Reshaping a minibinder against a bacterial MPN domain-containing protein

The target is a bacterial MPN domain-containing protein: MGLTLDTQHQLAIENHAESTYPEECCGLLLGKHRGEVKTLLEVLPTPNNWDSEAADAYATVEGKPQGDYSRQRRFSIAPEVLLRAQKDARDRNLDIIGIYHSHPDHPAVPSEFDRAIAWQQYSYIIVAVEEGKACDFRSWSLDEHHQFQPEETIIIKG

The starting design is a 63-residue minibinder: QNEFSERVIRLLRELAERARDRPGDLIHVFIFMRYLRQYEGEDFGNEEELEEVIHFFDIFIRR

Structure prediction before any mutation:
């Protein structure tokens, strides 16, 4: 089980995270499955669509209010963005294999919110951005108990 | 129209039932349900949009 990507992908994600600081950035990972290994082929940045409507939708799952969080502590990818990306990827013989987002001034470790909204099959890249500089880059995936585990990540020279 | 909306609602309920033991899948069903309801009172989605929703959940739920 693992994720393979190249240095251009890592740089694109880190640049997006730094340019969006102090808000969380987010985006999609496009690529292919090869058995248990995912290969990242394209980074697709997306707008952080967190708002009161997103907060209301997510509050039901966590059982607590989400309306006090801002885009500095939360992200959302709009459904229309996700569906368009799915269609465009399929037309190009790619899959959505994961999501990335940043943690401004917090560790690159998934929160309970991150776990609650996660898809079983996706890789989740988290970039920690401290005072505007990317300082940690980690990938995570859910185990069979819906708990995040570190995902083996191979970064190759692009 | 009402027939298309009934199909969407029925599909989303079926997906929610199949995903009840997978909380991450459930939250996404609720998100897309709210998204589709935002079209009420306008020209609401079409077969292509419904097919995209089906494809999206088919990948994750039918495993």
């Amino acid at each position: 089980m693992g994720l393979t990507l190249d240095t251009q992908h890592q740089l694109a994600i880190e640049n997006h995270a730094e340019s969006t600081y102090p808000e969380e950035c987010c985006g999609l990972l496009l690529g292919k499955h090869r058995g248990e290994v995912k290969t990242l082929l394209e980074v697709l940045p997306t707008p952080n669509n967190w708002d009161s409507e997103a907060a209301d939708a997510y509050a039901t799952v966590e059982g607590k209010p989400q309306g006090d969080y801002s885009r500095q502590r939360r992200f959302s990818i709009a459904p229309e963005v996700l569906l368009r990306a799915q269609k465009d990827a399929r037309d190009r013989n790619l899959d959505i294999i994961g999501i990335y987002h940043s943690h401004p001034d917090h560790p690159a470790v998934p929160s309970e919110f991150d776990r609650a909204i996660a898809w079983q099959q996706y890789s989740y890249i988290i970039v920690a951005v401290e005072e505007g500089k990317a300082c940690d880059f980690r990938s995570w995936s859910l185990d069979e108990h819906h708990q995040f585990q570190p995902e083996e990540t191979i970064i190759i020279k692009g | 129209q009402n027939e298309f909306s009934e199909r969407v609602i029925r599909l989303l309920r079926e997906l929610a039932e199949r995903a009840r033991d997978r909380p991450g899948d459930l939250i996404h069903v609720f998100i897309f349900m709210r998204y589709l309801r935002q079209y009420e009172g306008e020209d609401f989605g079409n077969e292509e949009e419904l097919e995209e929703v089906i494809h999206f959940f088919d990948i994750f739920i039918r495993r």

The binder lays its second and third helices against the site. On the target, one side is formed by Glu53, Ala57, Tyr58 and Val61. A helix supplies nonpolar Pro79, Leu82 and Leu83 alongside polar Glu80, Gln86, Lys87 and Arg90, and a stretch from Ala116 to Tyr122 presents the large ring of Trp119.

Every structure here is a prediction, and every verdict on binding is inferred from those structures without any measurement. Each mutant is made from the best design so far, the incumbent, and compared with it. Replacements are always in the binder, and the residues they contact are the target's.

1. The first mutant changes aspartate 25 to glutamate and glutamine 38 to arginine. Asp25 rests on the target's Trp119, and Gln38 hydrogen-bonds to Glu53. The pair is predicted to be helpful and is carried forward. Glu25 still lies against Trp119, while Arg38 finds no lasting partner. The contacts do not explain the gain.

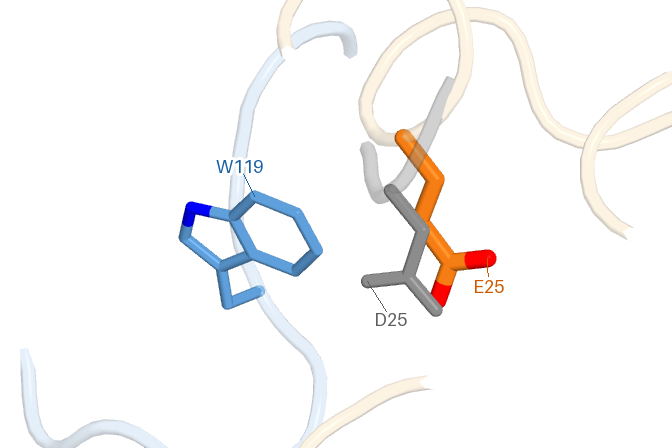
Aspartate 25 to glutamate beside the target's Trp119, with the old side chain gray, the new one orange and target residues blue. Only one of the repeated predictions is pictured each time, with dashes for its possible hydrogen bonds; the description keeps to bonds found in a majority of the models.

2. Next come histidine 28 to phenylalanine and phenylalanine 32 to tyrosine. His28 hydrogen-bonds to Trp119 and the Ile117 backbone, and Phe32 covers Pro79 and Leu83. This mutant scores far below the incumbent, and no reliable complex emerges. Phenylalanine cannot make histidine's hydrogen bonds, and tyrosine brings a hydroxyl to a nonpolar patch; either could be costly.

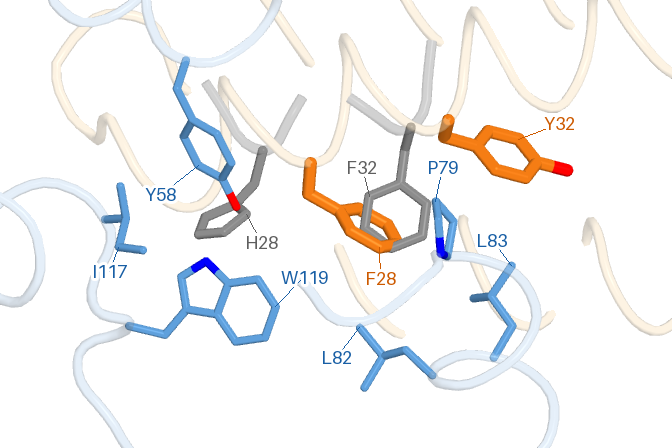
Histidine 28 to phenylalanine and phenylalanine 32 to tyrosine, near the target's Pro79, Leu83, Ile117 and Trp119.

3. On the third helix, the mutant changes phenylalanine 56 to methionine and phenylalanine 60 to isoleucine. Both rings lean on Trp119, with Phe56 also reaching Leu82 and Gln86, and Phe60 reaching Tyr122. The result is predicted to be harmful, and the binder's placement becomes uncertain. Removing both rings may leave too little flat surface against Trp119.

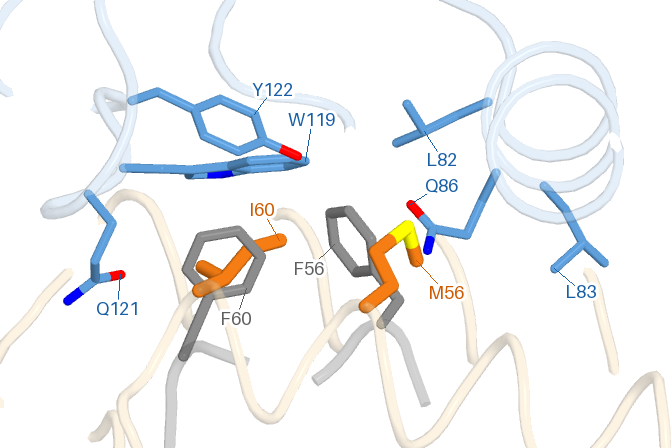
Phenylalanine 56 to methionine and phenylalanine 60 to isoleucine, with the target's Leu82, Gln86, Trp119 and Tyr122.

4. The replacements are arginine 22 to alanine and valine 53 to isoleucine. Arg22, in a loop, has no regular partner, while Val53 sits against the target's Leu83. The mutant scores far below the incumbent and cannot be placed with confidence. An extra carbon might crowd Leu83, or the loop might need its arginine.

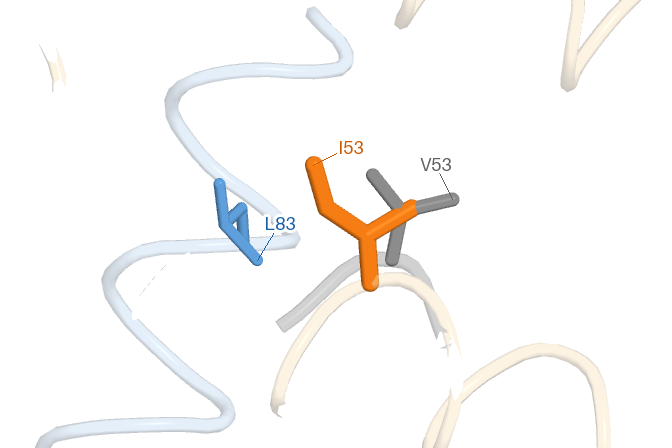
Valine 53 to isoleucine beside the target's Leu83.

5. This mutant combines histidine 28 to glutamine, histidine 55 to tyrosine and isoleucine 59 to alanine. His28 hydrogen-bonds to Trp119 and the Ile117 backbone, His55 touches Gln86, and Ile59 only grazes Gln86 and Gln121. It scores far above the incumbent and takes its place. Gln28 lies on Trp119 without the old hydrogen bonds, Tyr55 spans Gln86 and Arg90, and Ala59 is clear of the target. The binder's Phe57 leaves Trp119, but its Gly24 backbone now hydrogen-bonds to that residue, Glu25 bonds to the Gln120 backbone, and Ile27 meets Ile117. A better-seated second helix and the longer reach of tyrosine may both contribute, though no single replacement can be credited.

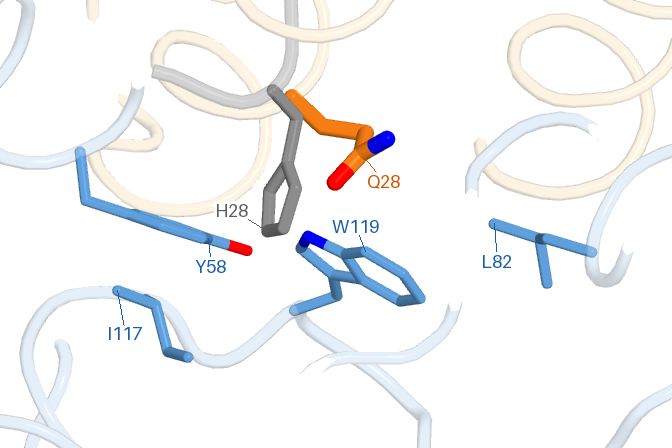
Histidine 28 to glutamine among the target's Tyr58, Leu82, Ile117 and Trp119.

6. The mutant changes isoleucine 27 to phenylalanine, isoleucine 31 to leucine and phenylalanine 56 to isoleucine. Ile27 nestles among Tyr58, Val61 and Ile117; Ile31 touches Ala57 and Tyr58; Phe56 meets Leu82, Gln86 and Trp119. The combination is predicted to be very harmful, leaving no trustworthy complex. All the new side chains are still hydrophobic, which suggests that shape matters here as well as nonpolar character.

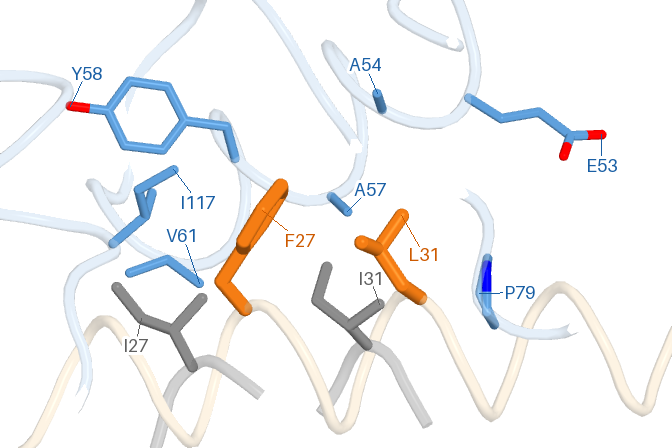
Isoleucine 27 to phenylalanine and isoleucine 31 to leucine, near the target's Ala57, Tyr58, Val61 and Ile117.

7. Here the replacements are glycine 24 to alanine, isoleucine 31 to valine and tyrosine 35 to phenylalanine. The Gly24 backbone bonds to Trp119, Ile31 touches Ala57 and Tyr58, and Tyr35 covers Pro79 and Glu80. The mutant scores far below the incumbent. Ala24 touches Ile117 and loses the Trp119 bond, Val31 keeps only Tyr58, and Phe35 packs as before. The binder also loses the contacts of Pro23 with His146, Glu25 with the Gln120 backbone and Arg34 with Glu53. Even a methyl group at 24 may displace the start of the helix.

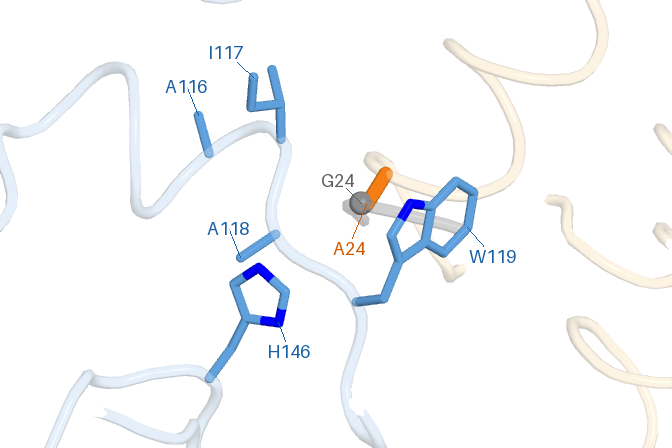
Glycine 24 to alanine beside the target's Ile117, Trp119 and His146.

8. The next mutant has glycine 24 to leucine, glutamate 25 to glutamine and arginine 34 to valine. Gly24 and Glu25 hydrogen-bond to Trp119 and the Gln120 backbone respectively, and Arg34 touches Ala57 and forms a salt bridge with Glu53. These are predicted to be very harmful, with no dependable binding position. Leucine may not fit where glycine does, and valine cannot form the salt bridge.

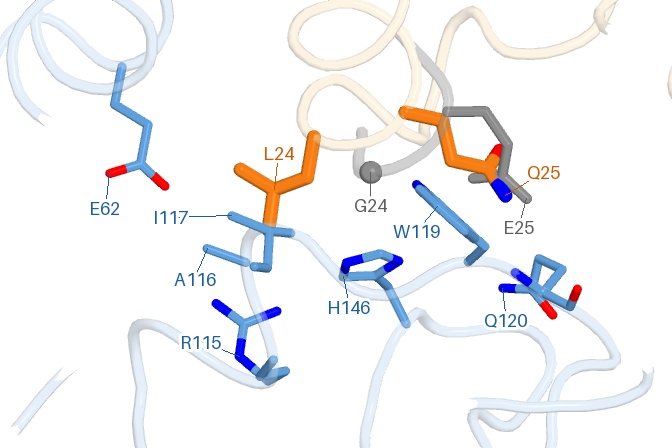
Glycine 24 to leucine and glutamate 25 to glutamine, overlaid on the earlier design's pose near the target's Ile117, Trp119 and Gln120.

9. Now the replacements are phenylalanine 30 to threonine and tyrosine 35 to tryptophan. Phe30 just brushes Val61, and Tyr35 lies over Pro79 and Glu80. The mutant scores well below the incumbent. Thr30 touches Ala57, and Trp35 adds Leu83 and a hydrogen bond to Glu80. However, the binder's Gly24 switches its bond from Trp119 to the Ala116 backbone, Glu25 releases Gln120, and Ile31 leaves Tyr58. The local gains seem to come at the price of a shifted helix.

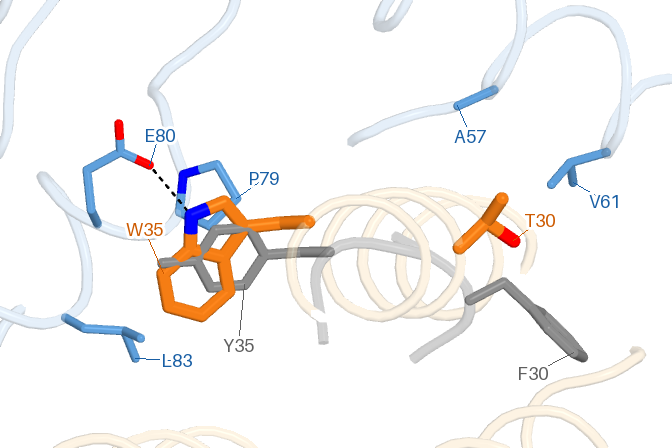
Tyrosine 35 to tryptophan and phenylalanine 30 to threonine, with the target's Ala57, Val61, Pro79, Glu80 and Leu83.

10. This mutant changes glutamine 28 to valine and arginine 63 to tyrosine. Gln28 rests on Trp119, and the terminal Arg63 touches the target's His33. The pair is predicted to be very harmful. Val28 still meets Trp119, while Tyr63 only skims Gln121. The binder's Gly24 gains a bond to the Ala116 backbone, but Pro23 loses His146, Glu25 its Gln120 bond and Arg34 its salt bridge. Short, branched valine may seat the helix differently.

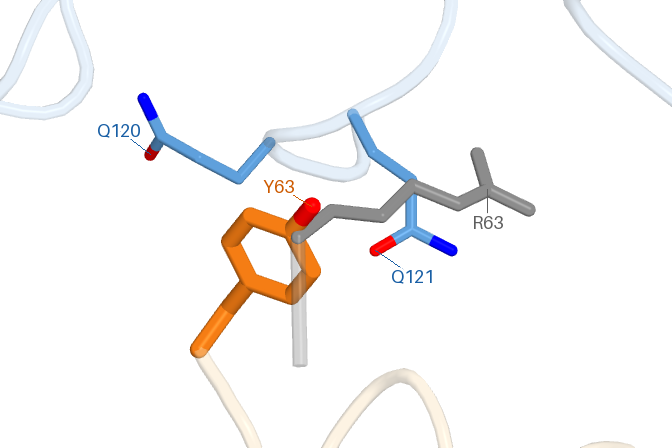
Arginine 63 to tyrosine near the target's Gln120 and Gln121, with the old binder overlaid on the new pose.

11. Arginine 22 to valine is joined by glutamine 28 to glutamate and tyrosine 35 to phenylalanine. Arg22 lightly touches Gln120, Gln28 lies on Trp119, and Tyr35 covers Pro79 and Glu80. The mutant scores far below the incumbent, and its position on the target is unresolved. Burying a negative charge against Trp119 is one plausible cause.

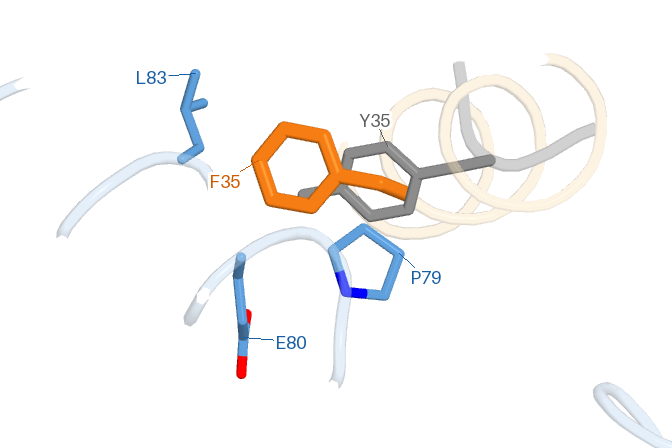
Tyrosine 35 to phenylalanine beside the target's Pro79, Glu80 and Leu83.

12. The mutant shortens two acids, glutamate 25 to aspartate and glutamate 48 to aspartate. Glu25 touches Trp119 and bonds to the Gln120 backbone, and Glu48 forms a salt bridge with Lys87. This is predicted to be very harmful, and no convincing complex forms. Charge is unchanged, so lost reach is a likely reason, although the starting design does dock with Asp25.

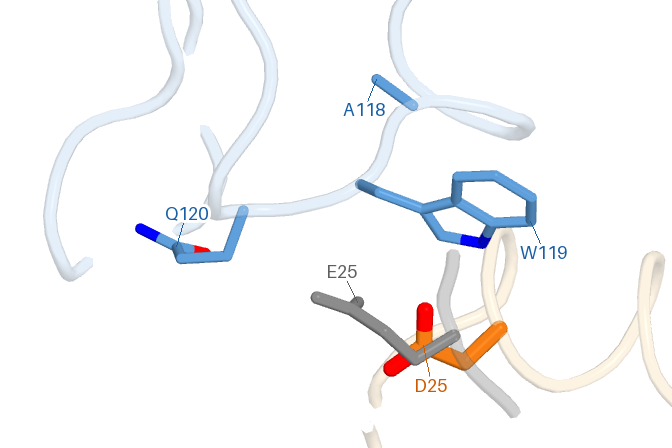
Glutamate 25 to aspartate beside the target's Ala118, Trp119 and Gln120.

13. The replacements are glycine 24 to proline and phenylalanine 60 to valine. Gly24 bonds to Trp119 through its backbone, and Phe60 touches Trp119 and Tyr122. The mutant scores far below the incumbent. Val60 keeps both partners, but Pro24 lies on Ile117 without the hydrogen bond. The second helix rearranges its contacts, with the binder's Glu25 losing its Gln120 bond and Ile31 trading Tyr58 for Pro79. The resemblance to the Ala24 mutant points toward position 24.

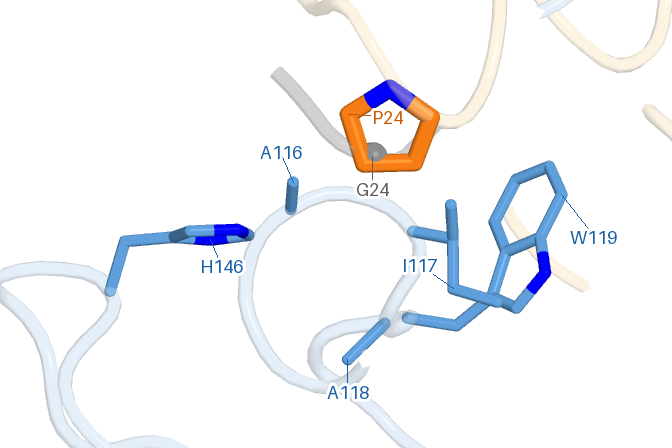
Glycine 24 to proline near the target's Ala116, Ile117, Trp119 and His146.

14. Next are valine 53 to alanine and phenylalanine 60 to proline. Val53 contacts Leu83, and Phe60 contacts Trp119 and Tyr122. Together they are predicted to be very harmful. Ala53 hardly reaches Leu83, Pro60 has no stable partner, and the binder's Glu25 again loses its Gln120 bond. New contacts from its Glu52 to the Lys87 backbone and Phe57 to Trp119 apparently do not compensate. Proline may also disturb the end of the helix.

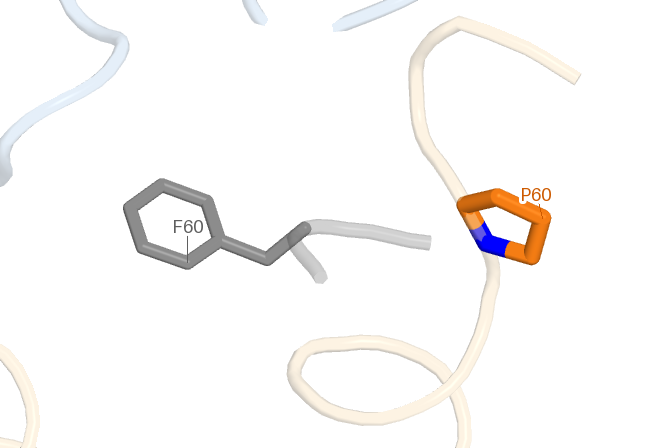
Phenylalanine 60 to proline, with the old binder overlaid on the new pose and no target residue near enough to draw.

15. This mutant pairs phenylalanine 56 to tryptophan with phenylalanine 60 to valine. Phe56 touches Leu82, Gln86 and Trp119, and Phe60 touches Trp119 and Tyr122. It scores above the incumbent, and both replacements are kept. Trp56 retains the backbone hydrogen bond to Gln86, and both new residues pack against Trp119 alone. The shorter list of partners does not explain the gain, but a larger ring at 56 may fit well with a smaller neighbor one turn along. The result also supports suspecting Pro24 in mutant 13.

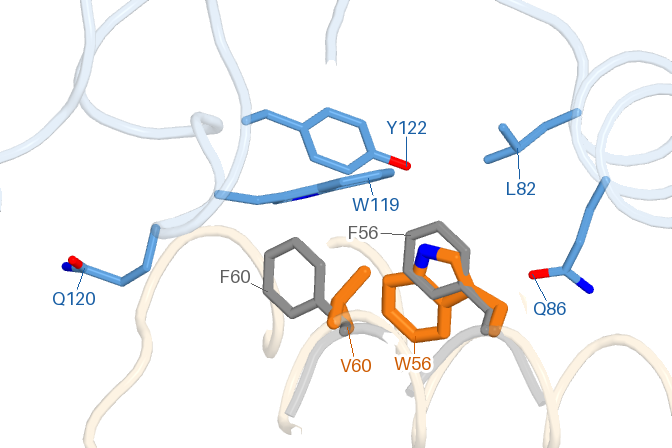
Phenylalanine 56 to tryptophan and phenylalanine 60 to valine, with the target's Leu82, Gln86, Trp119 and Tyr122.

16. The mutant changes phenylalanine 32 to threonine, glutamate 49 to methionine and tryptophan 56 to tyrosine. Phe32 covers Pro79, Leu82 and Leu83, Glu49 grazes Leu83, and Trp56 meets Gln86 and Trp119. The set is predicted to be very harmful. Met49 packs against Leu83, and Tyr56 adds Leu82 and a hydrogen bond to Tyr122, but Thr32 scarcely reaches Pro79 and Leu83. The binder's Glu52 also loses Leu83 and its backbone bond to Gln86. Uncovering the nonpolar patch probably outweighs the additions.

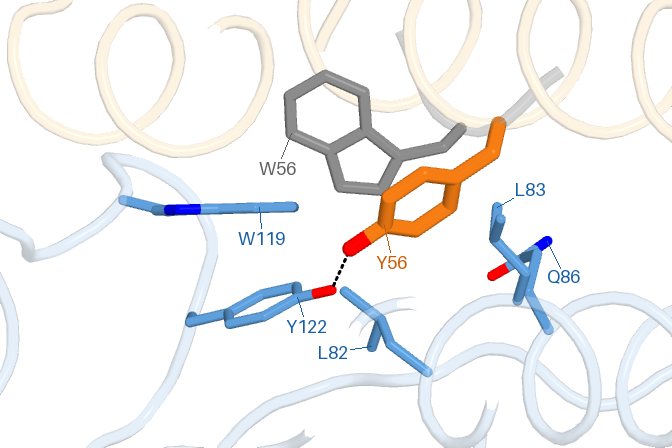
Tryptophan 56 to tyrosine among the target's Leu82, Gln86, Trp119 and Tyr122.

17. Here the replacements are glutamine 28 to valine, isoleucine 31 to tryptophan and glutamate 52 to leucine. Gln28 touches Trp119 and Ile31 touches Tyr58. Glu52 lies along Leu83 and Lys87, hydrogen-bonds to Gln86 and forms a salt bridge with Arg90. The mutant scores far below the incumbent, with no credible docking. Leucine cannot make glutamate's polar side-chain bonds, and tryptophan may be too large beside Tyr58.

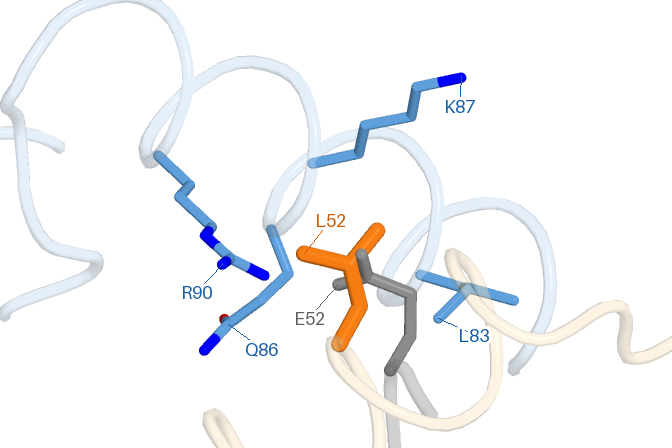
Glutamate 52 to leucine near the target's Leu83, Gln86, Lys87 and Arg90.

18. The mutant carries arginine 34 to asparagine and glutamate 49 to phenylalanine. Arg34 rests on Ala57, and Glu49 brushes Leu83. These are predicted to be harmful. Asn34 falls out of contact, while Phe49 packs against Leu83. The binder's Phe44 gains Leu83 and Arg84 and its Val60 gains Tyr122, but its Val53 loses Leu83. The new ring may simply displace packing that was already useful.

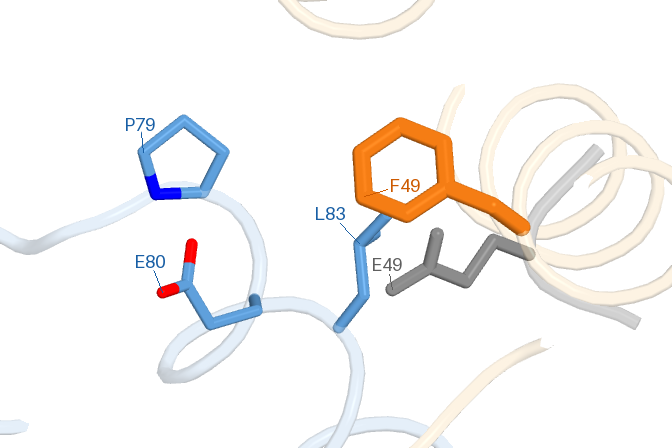
Glutamate 49 to phenylalanine beside the target's Pro79, Glu80 and Leu83.

19. The replacements are glutamate 3 to alanine and tyrosine 35 to phenylalanine. Glu3, on the first helix, has no persistent target contact, and Tyr35 covers Pro79 and Glu80. The mutant scores far below the incumbent and lacks a reliable placement. Every mutant containing Phe35 has fared badly, suggesting that the hydroxyl matters, though the contacts do not show why and an effect of Ala3 on the fold remains possible.

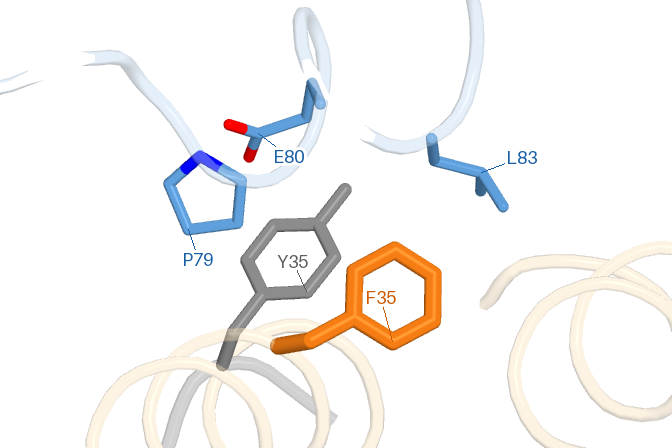
Tyrosine 35 to phenylalanine with the target's Pro79, Glu80 and Leu83.

The best design is mutant 15, which scores far above the start and has a confidently predicted interface. It carries Glu25 and Arg38 from mutant 1, Gln28, Tyr55 and Ala59 from mutant 5, and its own Trp56 and Val60.

Its sequence is: QNEFSERVIRLLRELAERARDRPGELIQVFIFMRYLRRYEGEDFGNEEELEEVIYWFDAVIRR

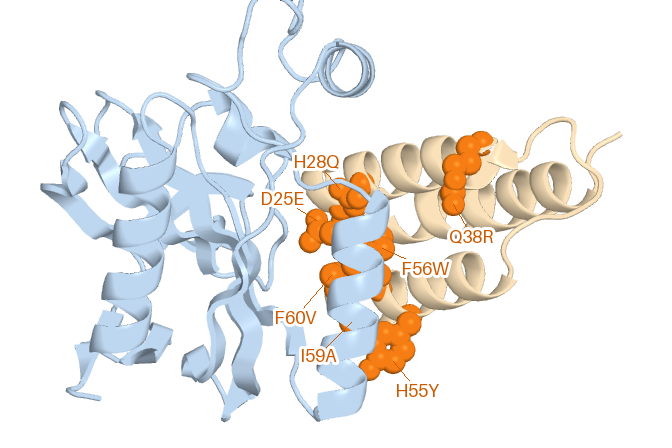
The final complex, with the target pale blue, the binder pale orange and side chains that differ from the start as orange spheres.

The predictions favor a binder that surrounds the target's Trp119 from two helices. On the second helix, that means glycine at 24, glutamate at 25 reaching the Gln120 backbone, and neutral, polar glutamine at 28. On the third, it means a large aromatic ring at 56 with a compact nonpolar residue at 60. Elsewhere they favor well-fitted hydrophobic side chains: the binder's Ile27 and Ile31 against Tyr58, Phe32 and Val53 against Leu83, and Tyr35 over Pro79 and Glu80. The target's polar Gln86 and Arg90 are best served in these models by an acid at 52 and tyrosine at 55.

The predictions disfavor adding a side chain at 24, shortening the acids at 25 and 48, removing the ring at 32 or the hydroxyl at 35, and putting proline at 60. New contacts also tend to be a poor trade when they unseat the binder's Gly24 and Glu25. Because every mutant combines replacements, each of these preferences is an inference from the overall pattern.